Engineer: How does a small binder grip a surface made largely of methionine, leucine and phenylalanine, edged with charges and interrupted by a glycine-rich loop? That is the problem posed by the nucleoid-associated protein CMJ77_07345 from Planctomycetales.

The target, possibly one domain of the protein: MRQAQEMGGRMQEINEQLKVKRVQGEAGGGMVRVEANGLGEILKVTIEPSLIERQELEMIEDLVPAAVNQALRNAKEAHAELMKSLTDGFELPGLDEAMAKFTGGGNITD

The starting minibinder: SRRARRELKERFLEEALVYLLEIKELREEVREAERAGDEEAARDAARRLREVVEAFRVFYRESVAELDAIDAADDDDDD

Predicted complex (target, then binder):
Amino acid sequence: MRQAQEMGGRMQEINEQLKVKRVQGEAGGGMVRVEANGLGEILKVTIEPSLIERQELEMIEDLVPAAVNQALRNAKEAHAELMKSLTDGFELPGLDEAMAKFTGGGNITD
Amino acid sequence: SRRARRELKERFLEEALVYLLEIKELREEVREAERAGDEEAARDAARRLREVVEAFRVFYRESVAELDAIDAADDDDDD
Repeated sequence: MRQAQEMGGRMQEINEQLKVKRVQGEAGGGMVRVEANGLGEILKVTIEPSLIERQELEMIEDLVPAAVNQALRNAKEAHAELMKSLTDGFELPGLDEAMAKFTGGGNITD
Repeated sequence: SRRARRELKERFLEEALVYLLEIKELREEVREAERAGDEEAARDAARRLREVVEAFRVFYRESVAELDAIDAADDDDDD
């Protein structure tokens, strides 16, 4: 039925909005930086050249996951901010409670 | 299960955004009709807005109930 096609088209519109959002993650005081979009796709990893020159392999292996995880948490926050911006200016009974159950209420963990 | 809970949360977030975008668009349609002085168009858009808002309320209330049912099934194993 046409309802499913309309839902799919709307989902694509929302995904495009999230795709253009940019979020960052970093670790080690900025020695590793990660850029992601609102869908949680990692777009770029930047590693401080001094870590490469000094062969700090263990530090790189520790900092990259930390920076990626921060970027992913920030992508979840961008998603939640989009939802919050769409509710601005009206109140629905029970919506805030439902959002908290499904998004962690803007918290990083549920 | 944790997988069922995660999948429900992902579906909720996607569908909720669709509802919220439609509500925002309908609210703007009402405002535009009011600014134009087209009272019939404003009333029609407001009716459609109320219908979508009620559908969204049913949606998130049912989603909460489904999540609670998943959590209750998990607790049965502890008793």

Analyst: It meets that surface with two helices. Nothing here has been assayed; the structures and all effects on binding are model predictions. Each mutant is compared with the template, the best binder so far.

Engineer: Binder F56, in the second helix, rests against target L92 and L95. Does F56M make the association less stable?

Analyst: Yes, it is predicted to be less stable, and no reliable pose emerges. Flexible methionine may fill the space by those leucines less well than a flat ring.

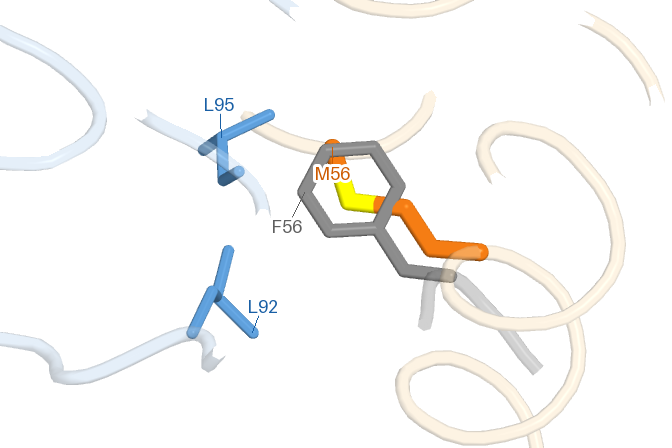
F56M beside target L92 and L95, with the old side chain gray, the new one orange and target residues blue. In every panel, a dashed line is a polar contact in that particular model; only those that persist from model to model count as bonds in the text.

Engineer: L8, in the first helix, touches target F102. Which way does L8H shift affinity?

Analyst: Downward, in the prediction. The binder's placement becomes uncertain, perhaps because polar histidine is a poorer partner for the phenyl ring.

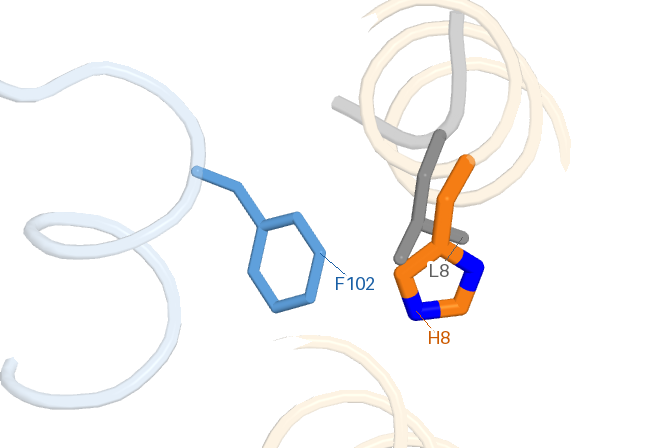
L8H with target F102.

Engineer: E14 lies against target M11. Is E14A a stronger or a weaker candidate?

Analyst: Neither; its predicted binding is equivalent. Alanine makes no lasting contact, so the glutamate probably contributes little.

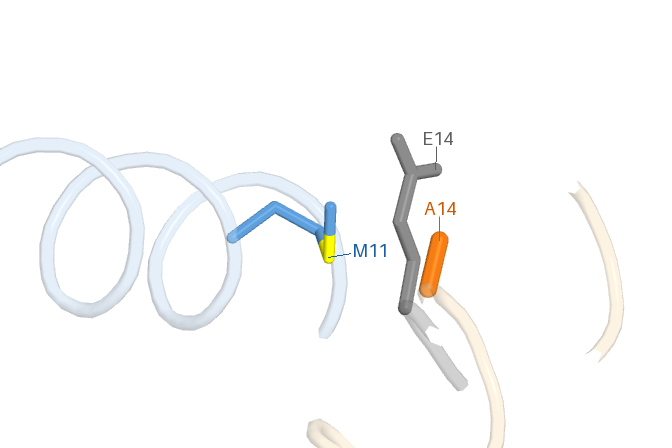
E14A with target M11.

Engineer: I23 meets F90 in the target's loop. What is the effect of I23L?

Analyst: Neutral, as modelled. Leucine keeps that contact and binder L49 joins it, while R27 loses a hydrogen bond to the target's G89 backbone. Either hydrophobic isomer seems adequate.

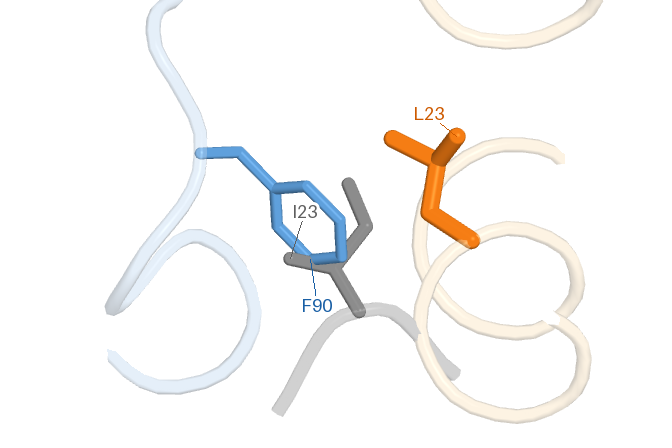
I23L with target F90.

Engineer: K9 touches target F102, E15 grazes M11, and R57 meets P93. Y60 covers target L92, G94, L95 and A98 and hydrogen-bonds to the P93 backbone. What is the impact of K9I/E15G/R57N/Y60T?

Analyst: Predicted binding strength is essentially unaffected. I9 keeps target F102, G15 makes no stable contact, and N57 and T60 only skim the surface. Binder L21, R27 and V53 gain contacts that may compensate. The tyrosine appears dispensable in this combination.

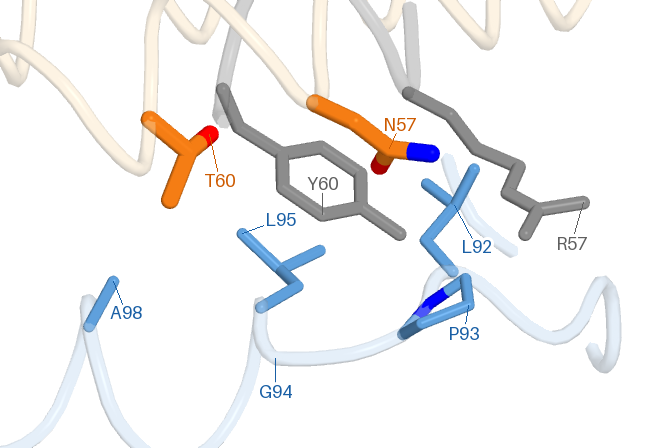
Y60T and R57N with target L92, P93, G94, L95 and A98.

Engineer: L21 lightly brushes target R10, E13 and L86. Would L21I make the binder better?

Analyst: Probably not; the prediction is worse, with no dependable pose. Such light contacts hardly explain that, though isoleucine's branch near the backbone may fit this helix position poorly.

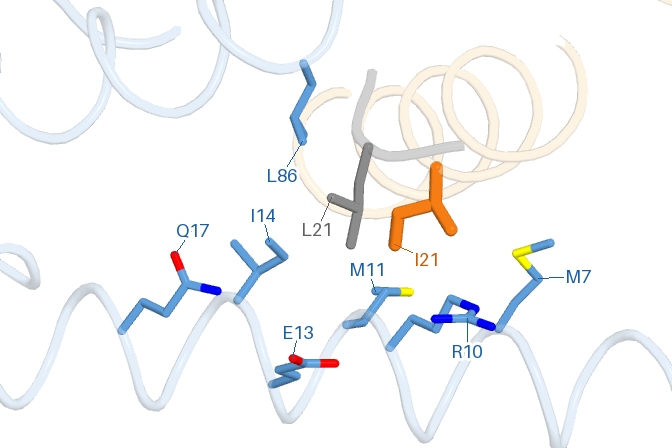
L21I near target R10, E13, I14 and L86.

Engineer: L17 sits against target I14, H79, L82 and M83. Does L17P make the association less stable?

Analyst: No, the modelled association becomes more stable, and this mutant becomes the template. Proline retains only target I14 and M83, so the contacts don't explain the gain. It usually disrupts helices, but here a bend or a smaller side chain might improve the seating.

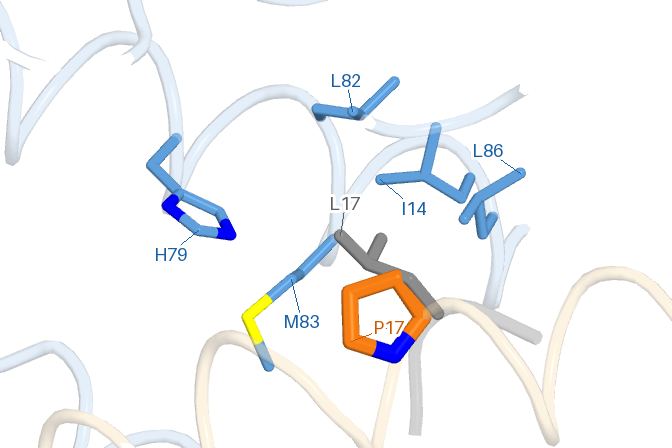
L17P with target I14, H79, L82, M83 and L86.

Engineer: E22 forms a salt bridge with target R10 but sits near the negatively charged E6. Which way does E22W shift affinity?

Analyst: Upward; predicted affinity rises, and W22 joins the template. Tryptophan spreads over target Q3, E6, M7 and R10. Its broad ring suits methionine and arginine, and the charge repulsion is gone, which plausibly outweighs the lost salt bridge.

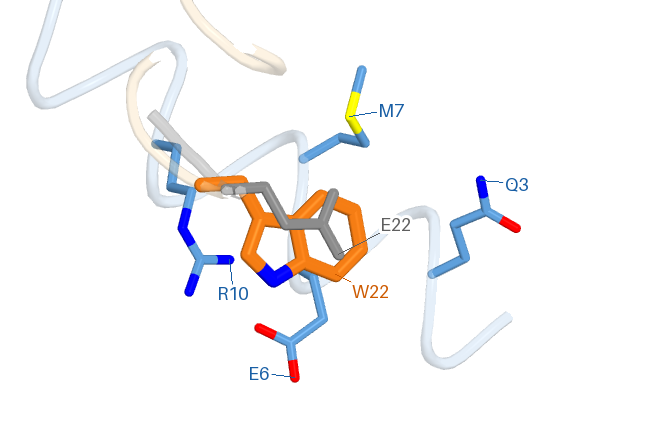
E22W with target Q3, E6, M7 and R10.

Engineer: L13 now has a backbone hydrogen bond with target H79. E14 touches target M11, V18 meets M7, R10 and M11, and E25 pairs with R10 near E13. Is L13S/E14R/V18Q/E25Q stronger or weaker?

Analyst: Much weaker, the model suggests. S13 and R14 keep the old contacts, Q18 loses target R10, and Q25 replaces the salt bridge with hydrogen bonds to R10 and E13. Polar glutamine between methionines is a suspect, but no edit is isolated.

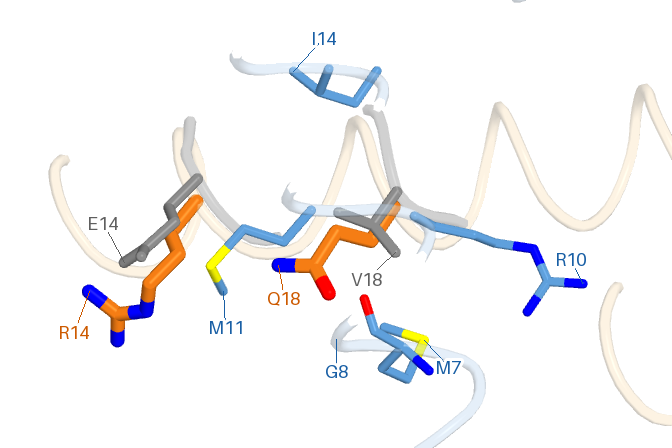
V18Q and E14R near target M7, R10, M11 and I14.

Engineer: F56 still rests on target L92 and L95. What is the effect of F56W?

Analyst: Negative, by prediction. Tryptophan keeps both leucines and hydrogen-bonds to the target's P93 backbone, but binder Y60 loses that same bond and its contact with L92. The larger ring may crowd its neighbour. With methionine also worse, phenylalanine's shape seems to matter.

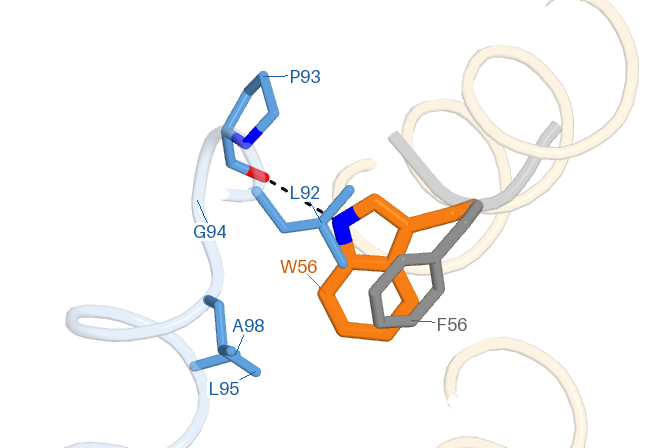
F56W with target L92, P93, G94, L95 and A98.

Engineer: L20 contacts target L86, T87 and F90, and L21 now meets R10, E13 and I14. E25 pairs with target R10, and F56 covers L92 and L95. What is the impact of L20F/L21K/E25D/F56H?

Analyst: Computed binding strength falls sharply, and no credible pose is found. Added bulk, added polarity and a shorter acid could all contribute. Positions 21 and 56 have each proved sensitive alone.

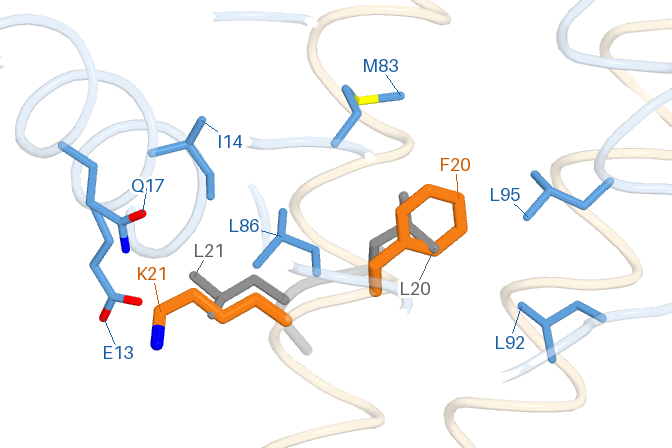
L20F and L21K near target E13, I14, M83, L86, L92 and L95.

Engineer: L13 has its backbone bond with target H79, E32 and A55 have no regular target contact, and Y60 spans target L92 to A98. Would L13Y/E32R/A55P/Y60L make the binder better?

Analyst: Probably, yes; predicted binding improves, and all four edits enter the template. Y13 keeps the backbone bond and reaches target K76, H79, A80, M83 and T103. L60 touches only target L95, while R32 and P55 stay off the interface. The tyrosine's wider coverage is an appealing explanation, but the credit belongs to the set.

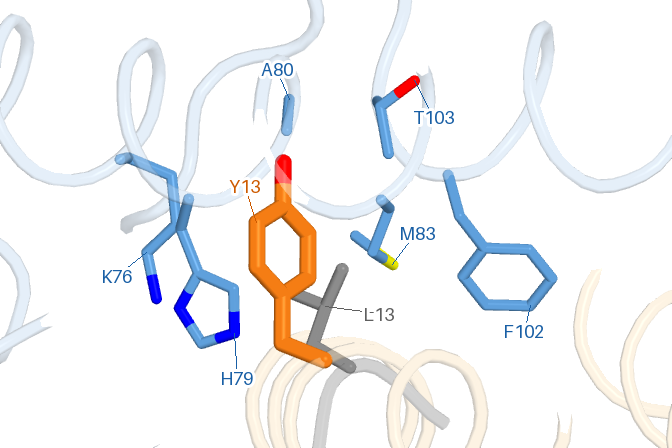
L13Y with target K76, H79, A80, M83, F102 and T103.

Engineer: V18 nestles among target M7, R10 and M11. Does V18E make the association less stable?

Analyst: Yes, far less stable in the prediction. Glutamate touches the same residues yet forms no salt bridge with the arginine. Burying an unpaired charge between methionines is probably costly, consistent with the poor mutant containing Q18.

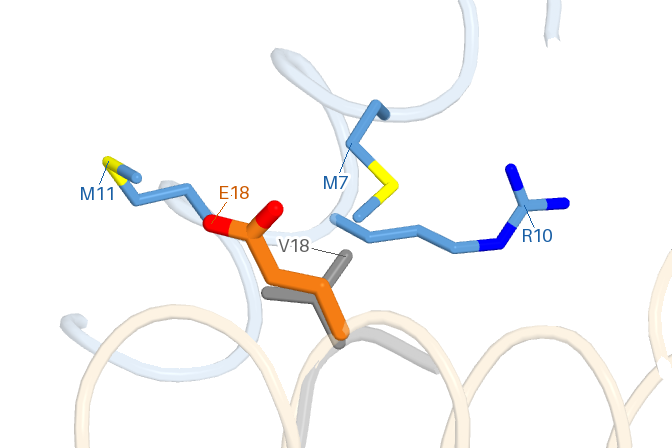
V18E with target M7, R10 and M11.

Engineer: Y13 covers the patch around target H79, P17 meets I14 and M83, W22 spans Q3 to R10, and V53 touches L92. Which way does Y13N/P17L/W22L/V53P shift affinity?

Analyst: Steeply downward, as computed. N13 and L22 only graze the target, L17 contacts target M11 and I14, and P53 meets F90 and L92. Losing both aromatic surfaces and undoing the helpful proline probably hurts, though their shares are unknown.

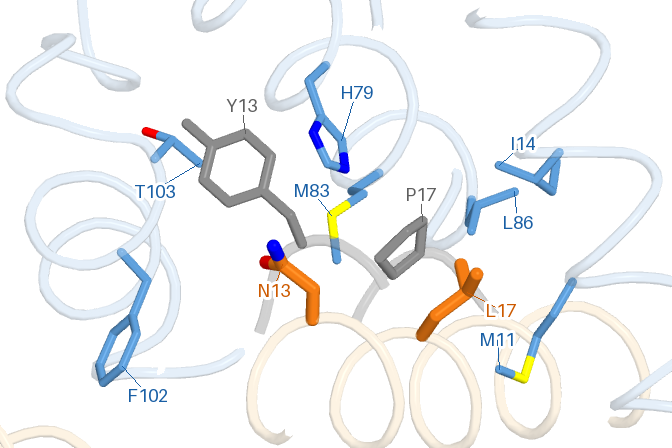
Y13N and P17L near target M11, I14, H79 and M83.

Engineer: L60 leans on target L95. Is L60Q stronger or weaker?

Analyst: Far weaker, by prediction, although glutamine touches target L95 and A98 and hydrogen-bonds to the P93 and G94 backbone. Those bonds may not repay stripping water from an amide. Threonine was tolerated in an earlier combination, so the trouble may be specific to a longer polar chain or to this template.

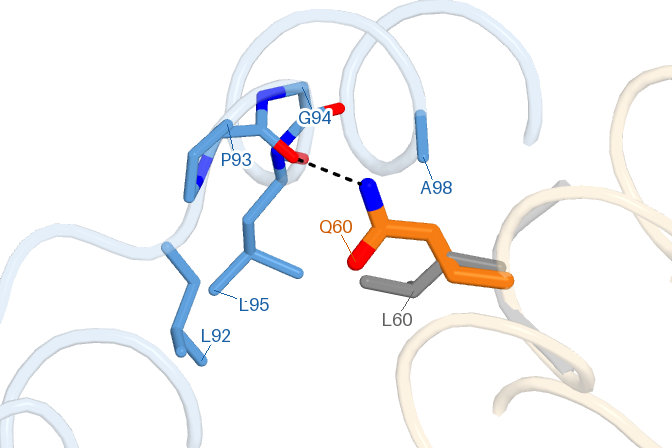
L60Q with target L92, P93, G94, L95 and A98.

Engineer: R57 now lies against target L92. What is the effect of R57P?

Analyst: Strongly negative, as modelled. Proline touches target P93 instead, and binder F12 loses target M99. With P55 already close by, another proline may distort the helix that carries F56 and L60.

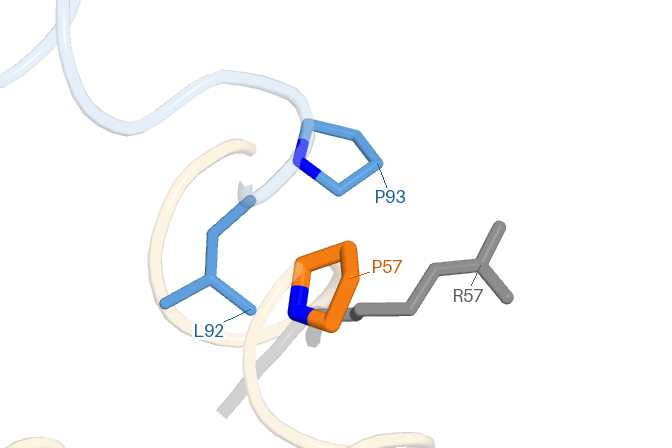
R57P with target L92 and P93.

Engineer: Y13 sits by target H79 and M83, P17 by I14 and M83, and I23 by F90. D68 pairs with target K101 near E97. What is the impact of Y13R/P17R/I23V/D68N?

Analyst: Predicted binding strength drops greatly, leaving no trustworthy pose. Arginines may be unwelcome around target M83, but the trimmed side chain at 23 and the neutralised acid could also matter.

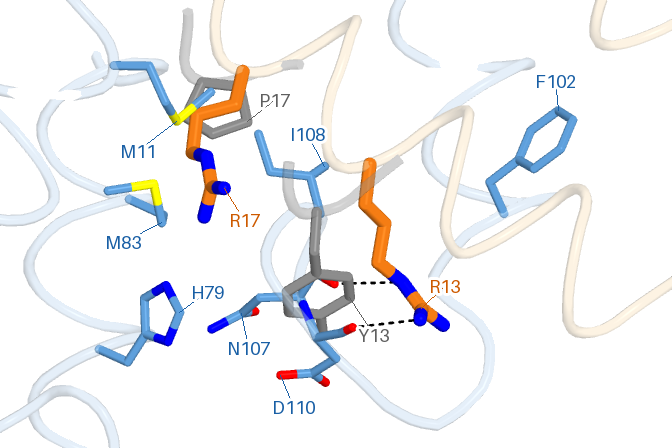
Y13R and P17R near target M11, H79, M83 and F102.

Engineer: K9 lies along target F102. Would K9D make the binder better?

Analyst: Probably not; predicted binding looks unchanged. Aspartate trades that contact for a salt bridge with target K76. Isoleucine was also tolerated in combination, suggesting a permissive edge position.

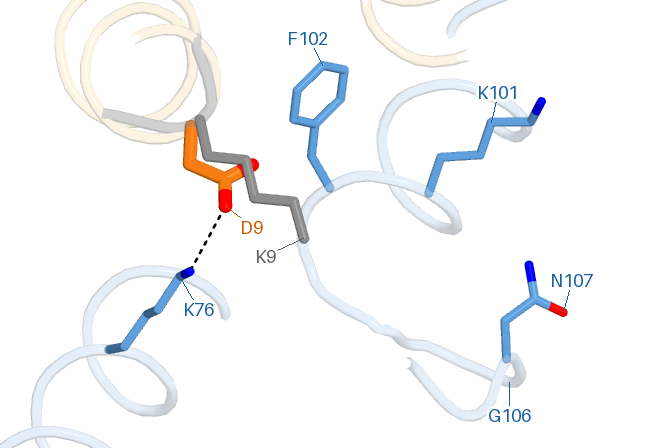
K9D near target K76, K101 and F102.

Engineer: R57 still touches target L92. Does R57L make the association less stable?

Analyst: No, predicted stability is about the same. Leucine only brushes target L92 and P93. The arginine thus seems optional, which points to the backbone as proline's problem here.

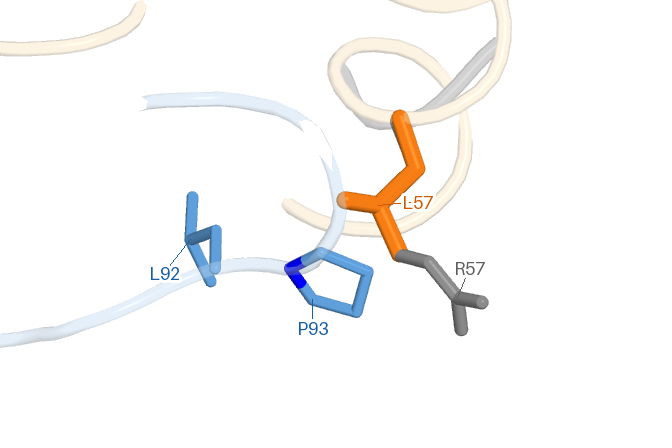
R57L with target L92 and P93.

Engineer: Which design comes out best overall?

Analyst: The template carrying L13Y/L17P/E22W/E32R/A55P/Y60L. It is predicted to bind far better than the start, with a confidently modelled interface.

Its sequence: SRRARRELKERFYEEAPVYLLWIKELREEVRRAERAGDEEAARDAARRLREVVEPFRVFLRESVAELDAIDAADDDDDD

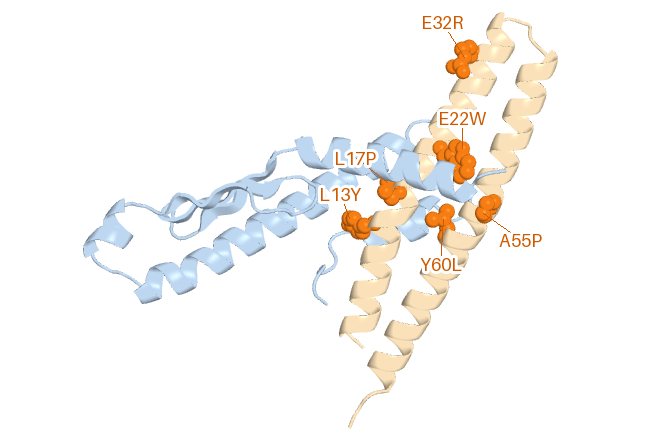
The final complex, with the target pale blue, the binder pale orange and side chains that differ from the start as orange spheres.

Engineer: What does this target want from a binder?

Analyst: The predictions favor well-fitted, mostly nonpolar contacts. On the first helix, that means leucine at 8 against target F102, valine at 18 between target M7 and M11, leucine at 21, and tryptophan at 22 over target M7 and R10. Proline at 17 helps for uncertain reasons, and tyrosine at 13, by target H79 and M83, belongs to a favorable set. Binder F12 and L20 add hydrophobic contacts but were never changed alone.

On the second helix, they favor phenylalanine at 56 and leucine over glutamine at 60, both facing target L95. Positions 9, 14 and 57 allow some variety, and 23 accepts leucine or isoleucine. Avoid histidine at 8, an acid at 18, isoleucine at 21, methionine or tryptophan at 56, and proline at 57. New hydrogen bonds or salt bridges do not by themselves ensure better predicted binding.